The binder covers a patch of its target built around a short, largely nonpolar helix, with a lysine on the helix and further charged side chains around the rim. The target is a lambda phage tail tube protein N-terminal domain-containing protein from Pseudomonadota, and the binder is an 85-residue minibinder that meets it with two helices.

Target sequence: MPSAVETVAGTKIGISAAAPATFDAAGYTALTFSNIGEITDGGSHGRTYAEVTHKPIGNRSTQKFKGSFDEGTKTIQLAISPADPGQVLLKTALASDAPFSFQVMYQGGDIDYFQARVLSFSKSAPNVDSIRAATVQLSLTTSSTGVGIVEKLAT

Starting binder sequence: SELNELLGIAQAIHDIPKEAIMNELAKAAGKSKFAERRARRRARRMIGVLAEDYSEILAESNLNEKDRQELMRFMQERLDELKGL

Predicted structure:
């Protein structure tokens, strides 16, 4: 039986080494994802825009605009399972310079897809005989055409 | 048996970095000695990750000594295969 912590909050995260043929819901749906087991905290993800300021010549006002965006980072916490194929794939991604494909499936059926590089797989050194844990940092990026997080909403 | 389960796991988690290493080497093939050297460095890191996972799996296993030696031999063969790519 899987541990009680592997599906906390009903959110599942999958990883694939393959890039989608198209950076949209159809392209990502065609991929095969390996579930990352033993996740204790899936973290958060979301787009953030930089603020760009402009001070027009001839007045004292400051105009504010949205500049470039950044899909940010996502921090996952998990209980280490060296036999879990999804965790092995995370560590394979850590050794690679390439982004991997990720799937975040929510309990209601909504899915977020994105490209991310795995920047770290940091094993914690808890005192005592507790569960061995790791913190995984993902750096979310865009496709070559600027596509970031792709949503597939449940109908 | 526990041995058969662990052999299957060891094979499955070996296949992941194998595909990644083959892709890295194929992309670098014939480009430049710099590109080939970088691909080999990434491959060595992927092999290192697998070796660490194998060590942890062995440490957590409850195999008798005979079965433990068989699993270790199987794991070493998979590591050597990757080093030979």
């Amino acid at each position: 039986m899987p541990s009680a912590v592997e599906t906390v909050a009903g959110t599942k995260i999958g990883i694939s080494a393959a890039a989608p043929a198209t950076f949209d819901a159809a392209g990502y749906t065609a991929l095969t994802f390996s579930n990352i087991g033993e996740i204790t905290d899936g973290g958060s993800h979301g787009r953030t825009y930089a603020e760009v300021t402009h001070k027009p010549i001839g007045n004292r006002s400051t105009q504010k605009f949205k500049g470039s965006f950044d899909e940010g980072t996502k921090t996952i916490q998990l209980a280490i399972s060296p036999a879990d194929p999804g965790q092995v794939l995370l560590k394979t991604a850590l050794a690679s310079d390439a982004p991997f494909s990720f799937q975040v499936m929510y309990q209601g059926g909504d899915i977020d897809y994105f490209q991310a590089r795995v920047l770290s797989f940091s094993k914690s050194a808890p005192n005592v005989d507790s569960i061995r844990a790791a913190t995984v940092q993902l750096s979310l990026t865009t496709s070559s055409t600027g596509v970031g997080i792709v949503e597939k909403l449940a109908t | 048996s526990e041995l058969n389960e662990l052999l299957g796991i060891a094979q499955a988690i070996h296949d992941i970095p194998k595909e990644a290493i083959m892709n890295e080497l194929a992309k670098a093939a014939g480009k430049s000695k710099f590109a080939e050297r970088r691909a080999r460095r990434r491959a060595r890191r992927m092999i290192g990750v697998l070796a660490e996972d194998y060590s942890e799996i062995l440490a957590e296993s409850n195999l008798n000594e005979k079965d433990r030696q068989e699993l270790m031999r199987f794991m070493q063969e998979r590591l050597d295969e990757l080093k030979g790519l």

The target's helix presents Pro85, Val88, Leu89, Lys91, Thr92 and Ala95. Its loops supply Pro82 and Ala83 at one end, Ser96 and Asp97 at the other, and Ala17, Ala18 and Arg132 nearby. All structures and binding outcomes here come from computation, not measurement. Each candidate makes one replacement in the best design so far and is compared with it.

## Glu24Tyr

Is Glu24Tyr, in the binder's first helix, favourable or unfavourable for binding? Neither; it is predicted to be neutral. Glu24 only grazes the target's Ser96, whereas tyrosine rests against that loop residue and hydrogen-bonds to it. The closer contact brings no evident benefit, and Glu24 stays.

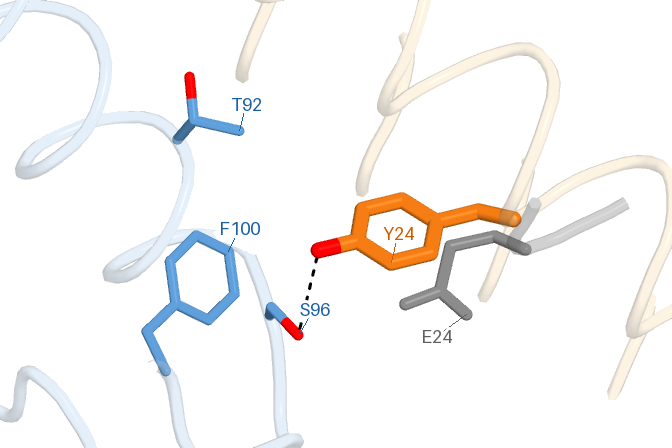
Glu24Tyr, with the old side chain in gray, the new one in orange, and the target's Thr92, Ser96 and Phe100 in blue. These views use one predicted model apiece and draw its polar contacts as dashes; the text follows the consensus of the predictions, so the two can differ.

## Arg45Leu

Does the Arg45Leu candidate gain or lose affinity? Neither; computed affinity is conserved. From the binder's second helix, arginine and leucine alike just brush the target's Ala95. With so little contact, trading a charge for a nonpolar group probably matters little. Arg45 is retained.

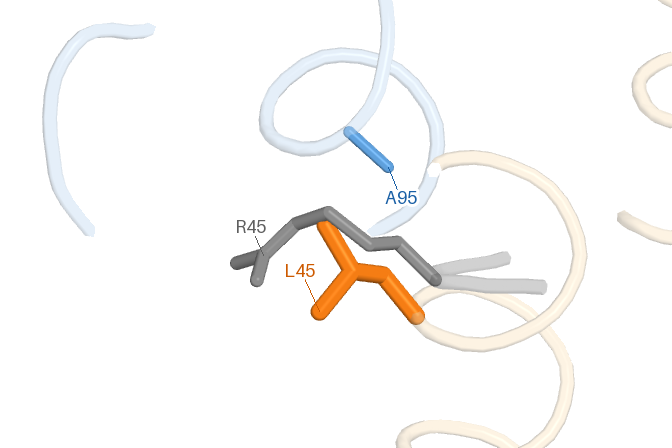
Arg45Leu beside the target's Ala95.

## Ile16Val

After Ile16Val, does the binder hold the target more or less avidly? Far more avidly, the prediction suggests. Both side chains reach from the first helix to the target's Pro85, Val88 and Leu89, but new contacts appear around the valine: the binder's Ile13 meets target Pro85, its Pro17 meets target Val88, and its Glu19 meets target Ala17.

Valine is branched and nonpolar like isoleucine but one carbon smaller, which may let the helix settle more snugly. This candidate becomes the best design so far.

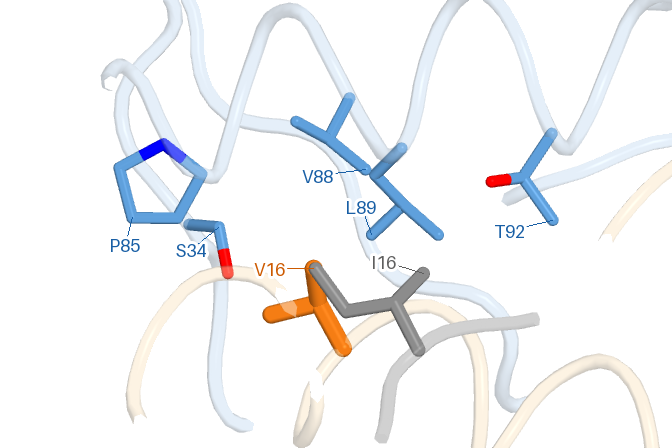
Ile16Val among the target's Pro85, Val88, Leu89 and Thr92.

## Asp53Leu

What is the expected affinity change for Asp53Leu? A large decrease. Asp53, in the binder's second helix, lies against the target's Pro82 and forms a salt bridge with its Lys91. With leucine, the binder cannot be placed reliably on the target. Leucine has a similar branched shape but no charge, so loss of the pairing is a plausible cause. Asp53 stays.

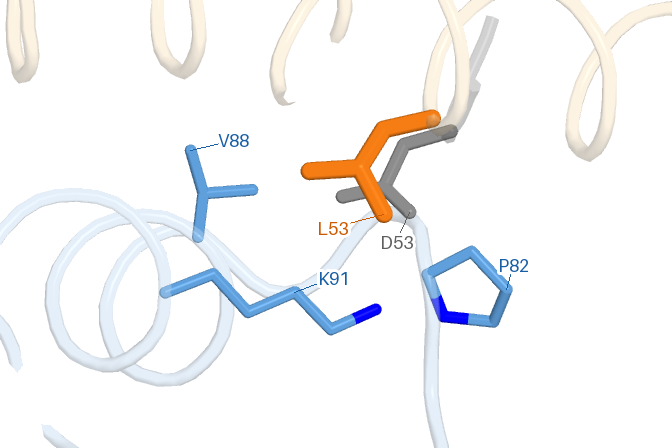
Asp53Leu with the target's Pro82, Val88 and Lys91.

## Asp53Tyr

Does Asp53Tyr enhance binding? No, it greatly reduces predicted binding. Where aspartate touches target Pro82 and pairs with target Lys91, tyrosine yields no trustworthy model of the complex. Its hydroxyl can form hydrogen bonds, but a bulky neutral ring seems a poor substitute for a compact negative charge. The candidate is set aside.

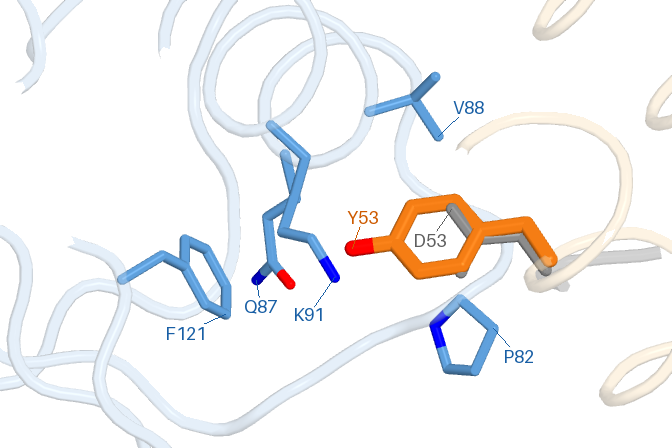
Asp53Tyr with the target's Pro82, Gln87, Val88, Lys91 and Phe121.

## Asn23Ile

Is Asn23Ile favourable or unfavourable for binding? Strongly favourable, as modelled. Asn23, in the binder's first helix, hydrogen-bonds to the backbone of the target's Ala17. Isoleucine gives up that bond and nestles against target Ala17 and Ala18, while the binder's Glu19 loses its contact with that same Ala17.

An exposed hydrogen bond competes with water and often earns little, so covering the alanines with a nonpolar side chain may be worth more. Ile23 is carried forward with Val16.

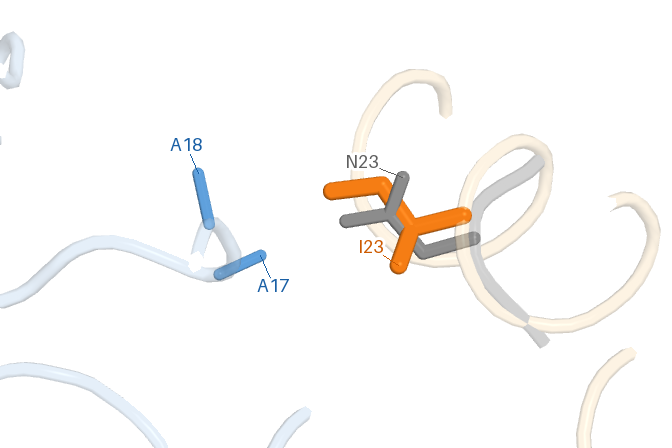
Asn23Ile beside the target's Ala17 and Ala18.

## Ile13Lys

Does the Ile13Lys candidate gain or lose affinity? It loses a great deal of predicted affinity. Ile13, in the binder's first helix, sits on the target's Ala83, Pro85 and Val88, and with lysine no dependable bound arrangement emerges. Those nonpolar side chains probably cannot compensate for taking a charge out of water. Ile13 is kept.

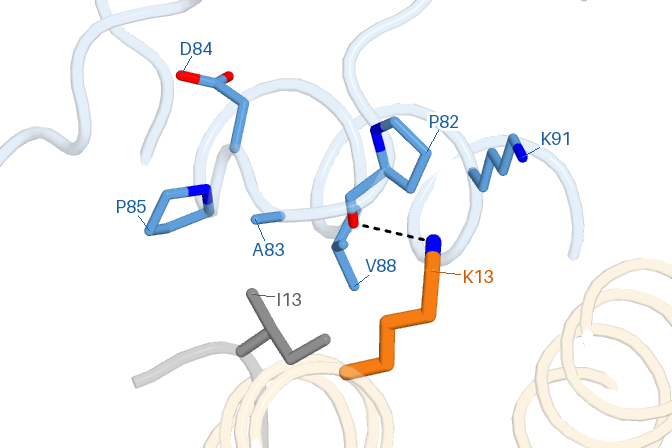
Ile13Lys with the target's Ala83, Pro85, Val88 and neighbouring residues.

## Ile13Gln

After Ile13Gln, does the binder bind more or less avidly? Much less avidly, according to the computation. Isoleucine's fit against target Ala83, Pro85 and Val88 gives way to a complex too uncertain to interpret. Glutamine is uncharged, which suggests that polarity, or the loss of isoleucine's shape, is enough to do harm. The replacement is dropped.

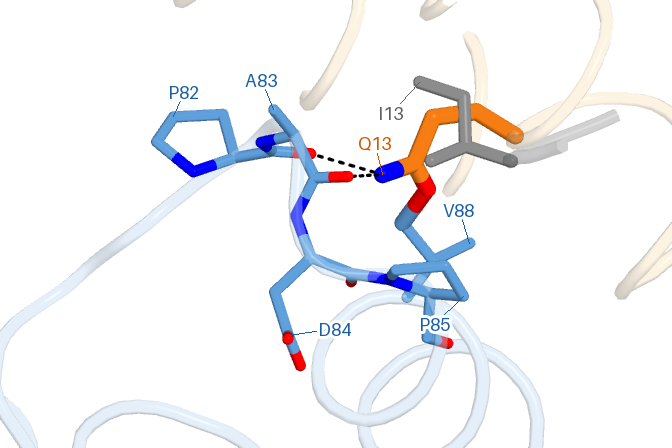
Ile13Gln near the target's Pro82, Ala83, Asp84, Pro85 and Val88.

## Ile13Asp

What affinity change is expected for Ile13Asp? A steep decrease. Again the binder's placement is uncertain, so no new contacts can be assigned. Short, charged aspartate would presumably cover the target's Ala83, Pro85 and Val88 poorly and be costly to bury there. The binder keeps Ile13.

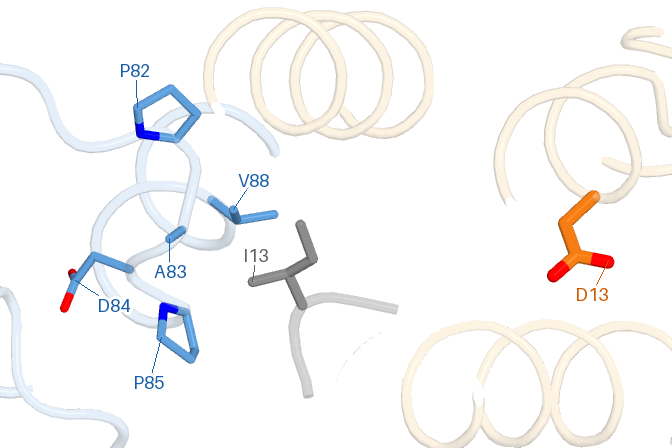
Ile13Asp laid onto the earlier design's pose, with the target's Pro82, Ala83, Asp84, Pro85 and Val88.

## Pro17Val

Does Pro17Val enhance binding? Yes, it is predicted to. The binder's Pro17 rests on target Val88, whereas valine only skims target Val88 and Thr92. The binder's Ile13 also loses contact with target Ala83, and its Val16 with target Val88.

These contacts do not explain the gain. Proline lacks the backbone hydrogen used in helical bonding, so replacing it may steady the first helix. Val17 joins Val16 and Ile23 in the best design so far.

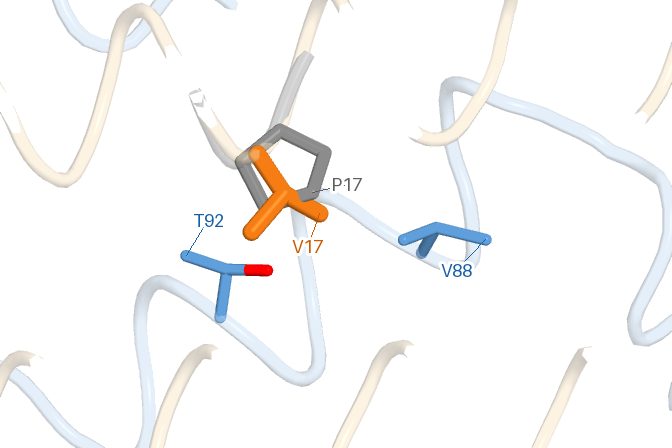
Pro17Val beside the target's Val88 and Thr92.

## Ile57Val

Is Ile57Val favourable or unfavourable for binding? Neither; it looks neutral in the prediction. Both side chains extend from the second helix to the target's Pro82 and Ala83, so isoleucine's extra carbon appears dispensable against this loop. With nothing gained, Ile57 remains.

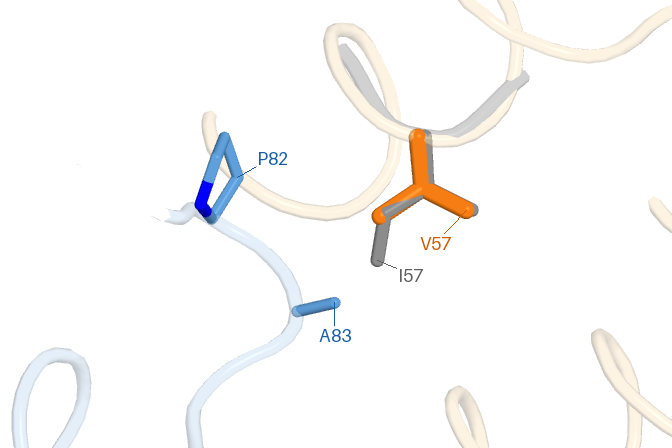
Ile57Val beside the target's Pro82 and Ala83.

## Asp53Tyr in a changed background

Does Asp53Tyr gain or lose affinity now that the binder carries Ile23 and Val17? It loses modelled affinity. This time the contacts can be read: tyrosine lies against the target's Pro82, Val88 and Lys91, without aspartate's salt bridge. The binder's Glu52 pairs with that lysine instead, its Val49 reaches target Thr92, and its Ile57 leaves target Ala83.

Neither the added packing nor the substitute pairing appears to make up for the aspartate, which stays.

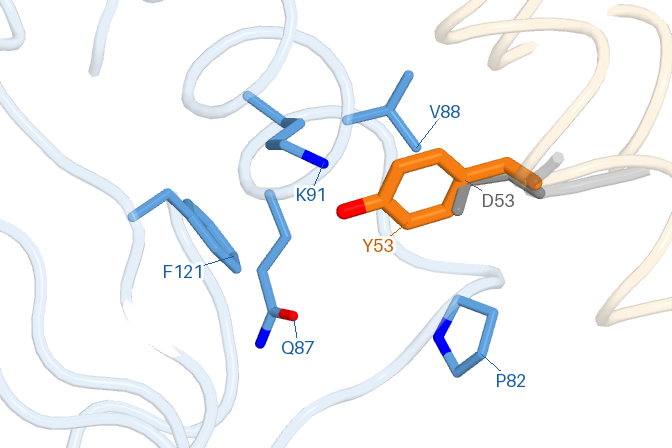
Asp53Tyr among the target's Pro82, Gln87, Val88, Lys91 and Phe121.

## Arg38Asn

After Arg38Asn, does the binder bind more or less avidly? Apparently neither; predicted binding is about the same. Arg38, in the second helix, forms a salt bridge with the target's Asp97, while the shorter asparagine makes no lasting contact. The bridge may be expendable because the binder's Arg42 also pairs with that aspartate. Arg38 is left in place.

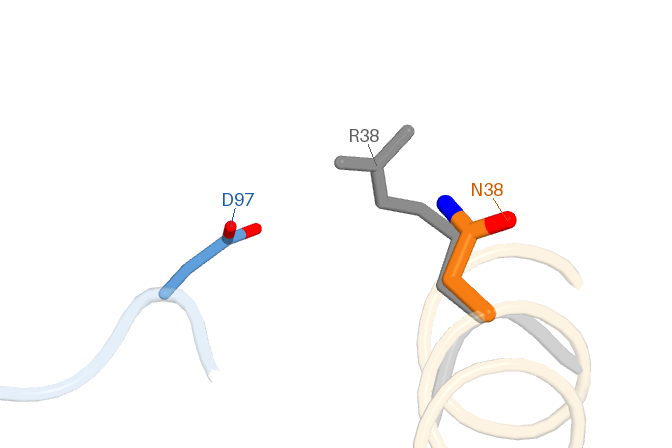
Arg38Asn with the target's Asp97.

## Met46Thr

What is the expected affinity change for Met46Thr? A decrease. Met46 stretches from the binder's second helix across the target's Thr92 and Ser96. Threonine reaches only Thr92, and a hydrogen bond that the binder's Glu24 by now makes to target Ser96 also disappears. A long, flexible side chain seems better able to span this junction of helix and loop. Met46 is retained.

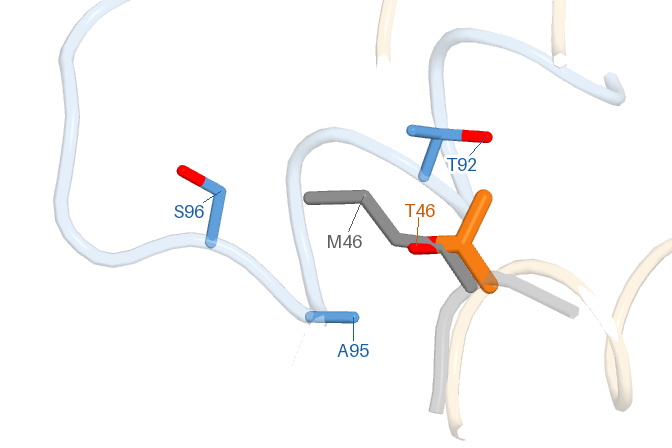
Met46Thr with the target's Thr92, Ala95 and Ser96.

## Asp53Ile

Does Asp53Ile enhance binding? No, it reduces computed binding. Isoleucine keeps the contact with target Pro82 and adds target Val88, but cannot form the salt bridge to target Lys91. Elsewhere, the binder's Val16 regains target Val88 and its Ile57 loses target Pro82. As with leucine and tyrosine, the missing negative charge is the likeliest explanation, and Asp53 stays.

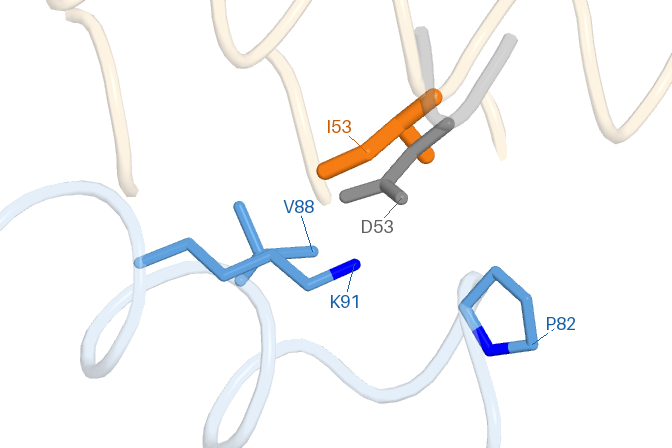
Asp53Ile with the target's Pro82, Val88 and Lys91.

## Arg42Lys

Is Arg42Lys favourable or unfavourable for binding? Neither; the modelled effect is neutral. At this second-helix position, lysine preserves the salt bridge to the target's Asp97 and leans on that residue instead of target Ser96. Either positive side chain seems to serve, and Arg42 is kept.

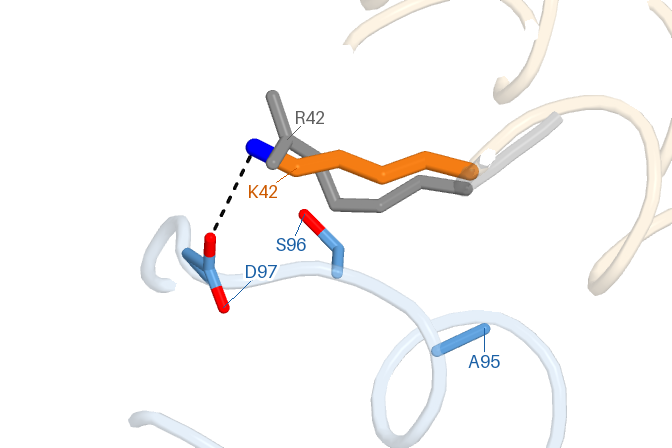
Arg42Lys near the target's Ala95, Ser96 and Asp97.

## Ile13Lys in a changed background

Does Ile13Lys gain or lose affinity with Val17 in the binder? It is predicted to lose heavily. Lysine keeps isoleucine's contacts with the target's Pro85 and Val88, adds its Ala83, and hydrogen-bonds to the backbone of its Pro82. The binder's Val17 and Asp53 now meet target Val88, but Asp53 leaves target Pro82 and the binder's Ile57 leaves target Ala83.

The new hydrogen bond probably cannot repay the cost of placing a charge in nonpolar surroundings. Ile13 remains.

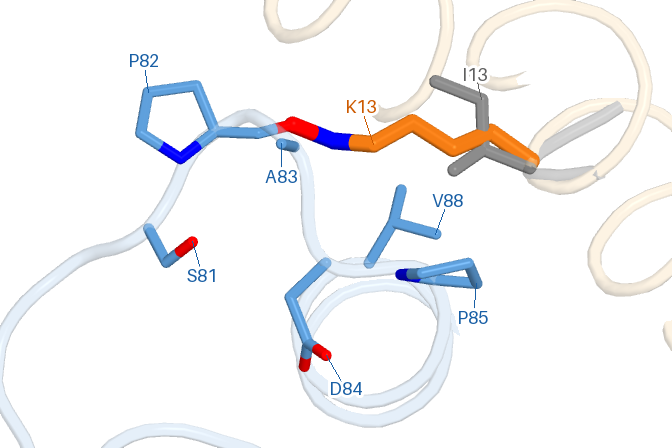
Ile13Lys among the target's Pro82, Ala83, Pro85 and Val88.

## Glu19Tyr

After Glu19Tyr, does the binder bind more or less avidly? Neither, it seems; computed binding is essentially unchanged. Glu19, in the first helix, scarcely reaches the target's Ala18, while tyrosine settles against it. So small a partner may offer the ring too little surface to matter. Glu19 stays.

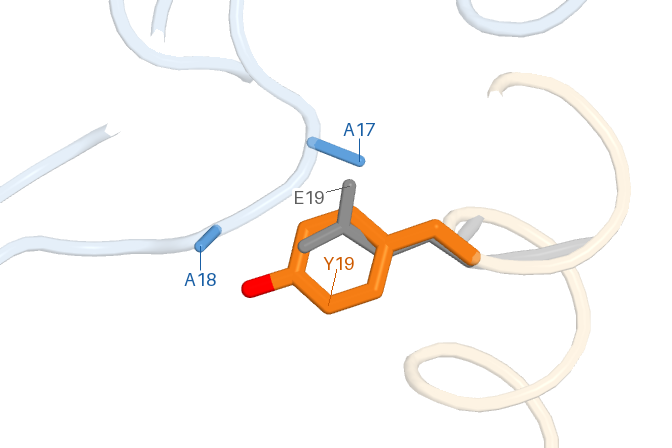
Glu19Tyr beside the target's Ala17 and Ala18.

## Asp15Lys

Does Asp15Lys enhance binding? No, predicted binding is unaltered. Neither side chain at this first-helix position keeps in touch with the target, which probably explains why reversing the charge has so little effect. The replacement is not carried forward.

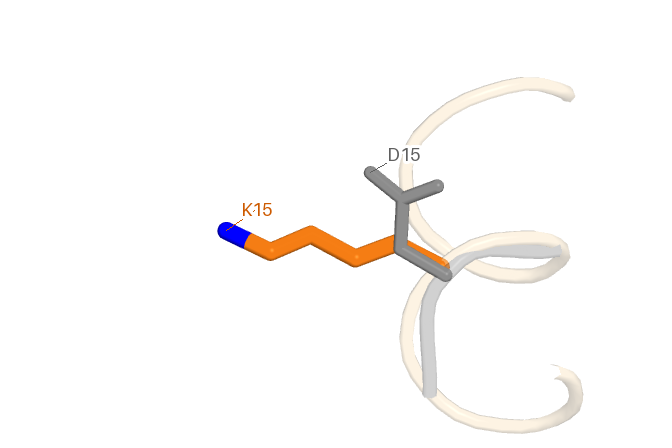
Asp15Lys, with no target residue close enough to be drawn.

## What the predictions favour

The best design overall carries Ile16Val, Pro17Val and Asn23Ile. It is predicted to bind far better than the starting design, and its interface is modelled with confidence.

Final binder sequence: SELNELLGIAQAIHDVVKEAIMIELAKAAGKSKFAERRARRRARRMIGVLAEDYSEILAESNLNEKDRQELMRFMQERLDELKGL

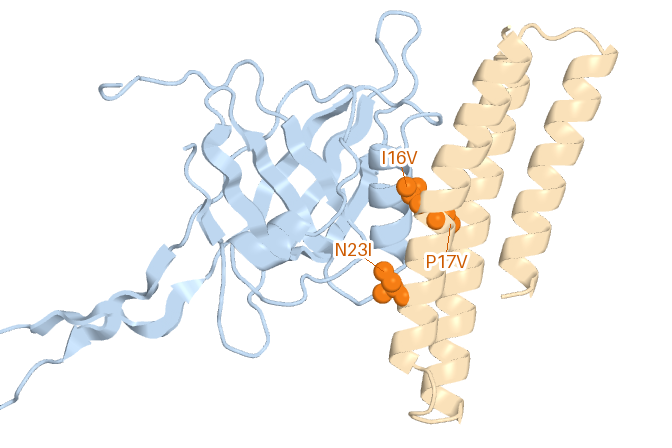
The whole final complex, with the target in pale blue, the binder in pale orange, and the side chains that differ from the start as orange spheres.

On the binder's first helix, the predictions favour nonpolar side chains of suitable size: isoleucine at 13 against target Pro85 and Val88, the smaller valine at 16 against target Pro85 and Leu89, and isoleucine at 23 over target Ala17 and Ala18. They also prefer valine to proline at binder position 17, perhaps for the sake of the helix itself.

On the second helix, they favour aspartate at 53 to pair with target Lys91, and methionine at 46 to reach target Thr92 and Ser96. Isoleucine or valine serves at 57, and arginine or lysine at 42. The binder's Ile9, Val49 and Glu56 also contact the target, but their importance is untested, while the replacements tried at 15, 19, 24, 38 and 45 make little predicted difference.

The changes to avoid, by these predictions, are a polar or charged residue at binder position 13, a hydrophobic or aromatic one at 53, and a short one such as threonine at 46. Extra contacts alone are a poor guide: this target appears to want its nonpolar surface covered by well-fitting nonpolar side chains, with a negative charge placed beside its Lys91.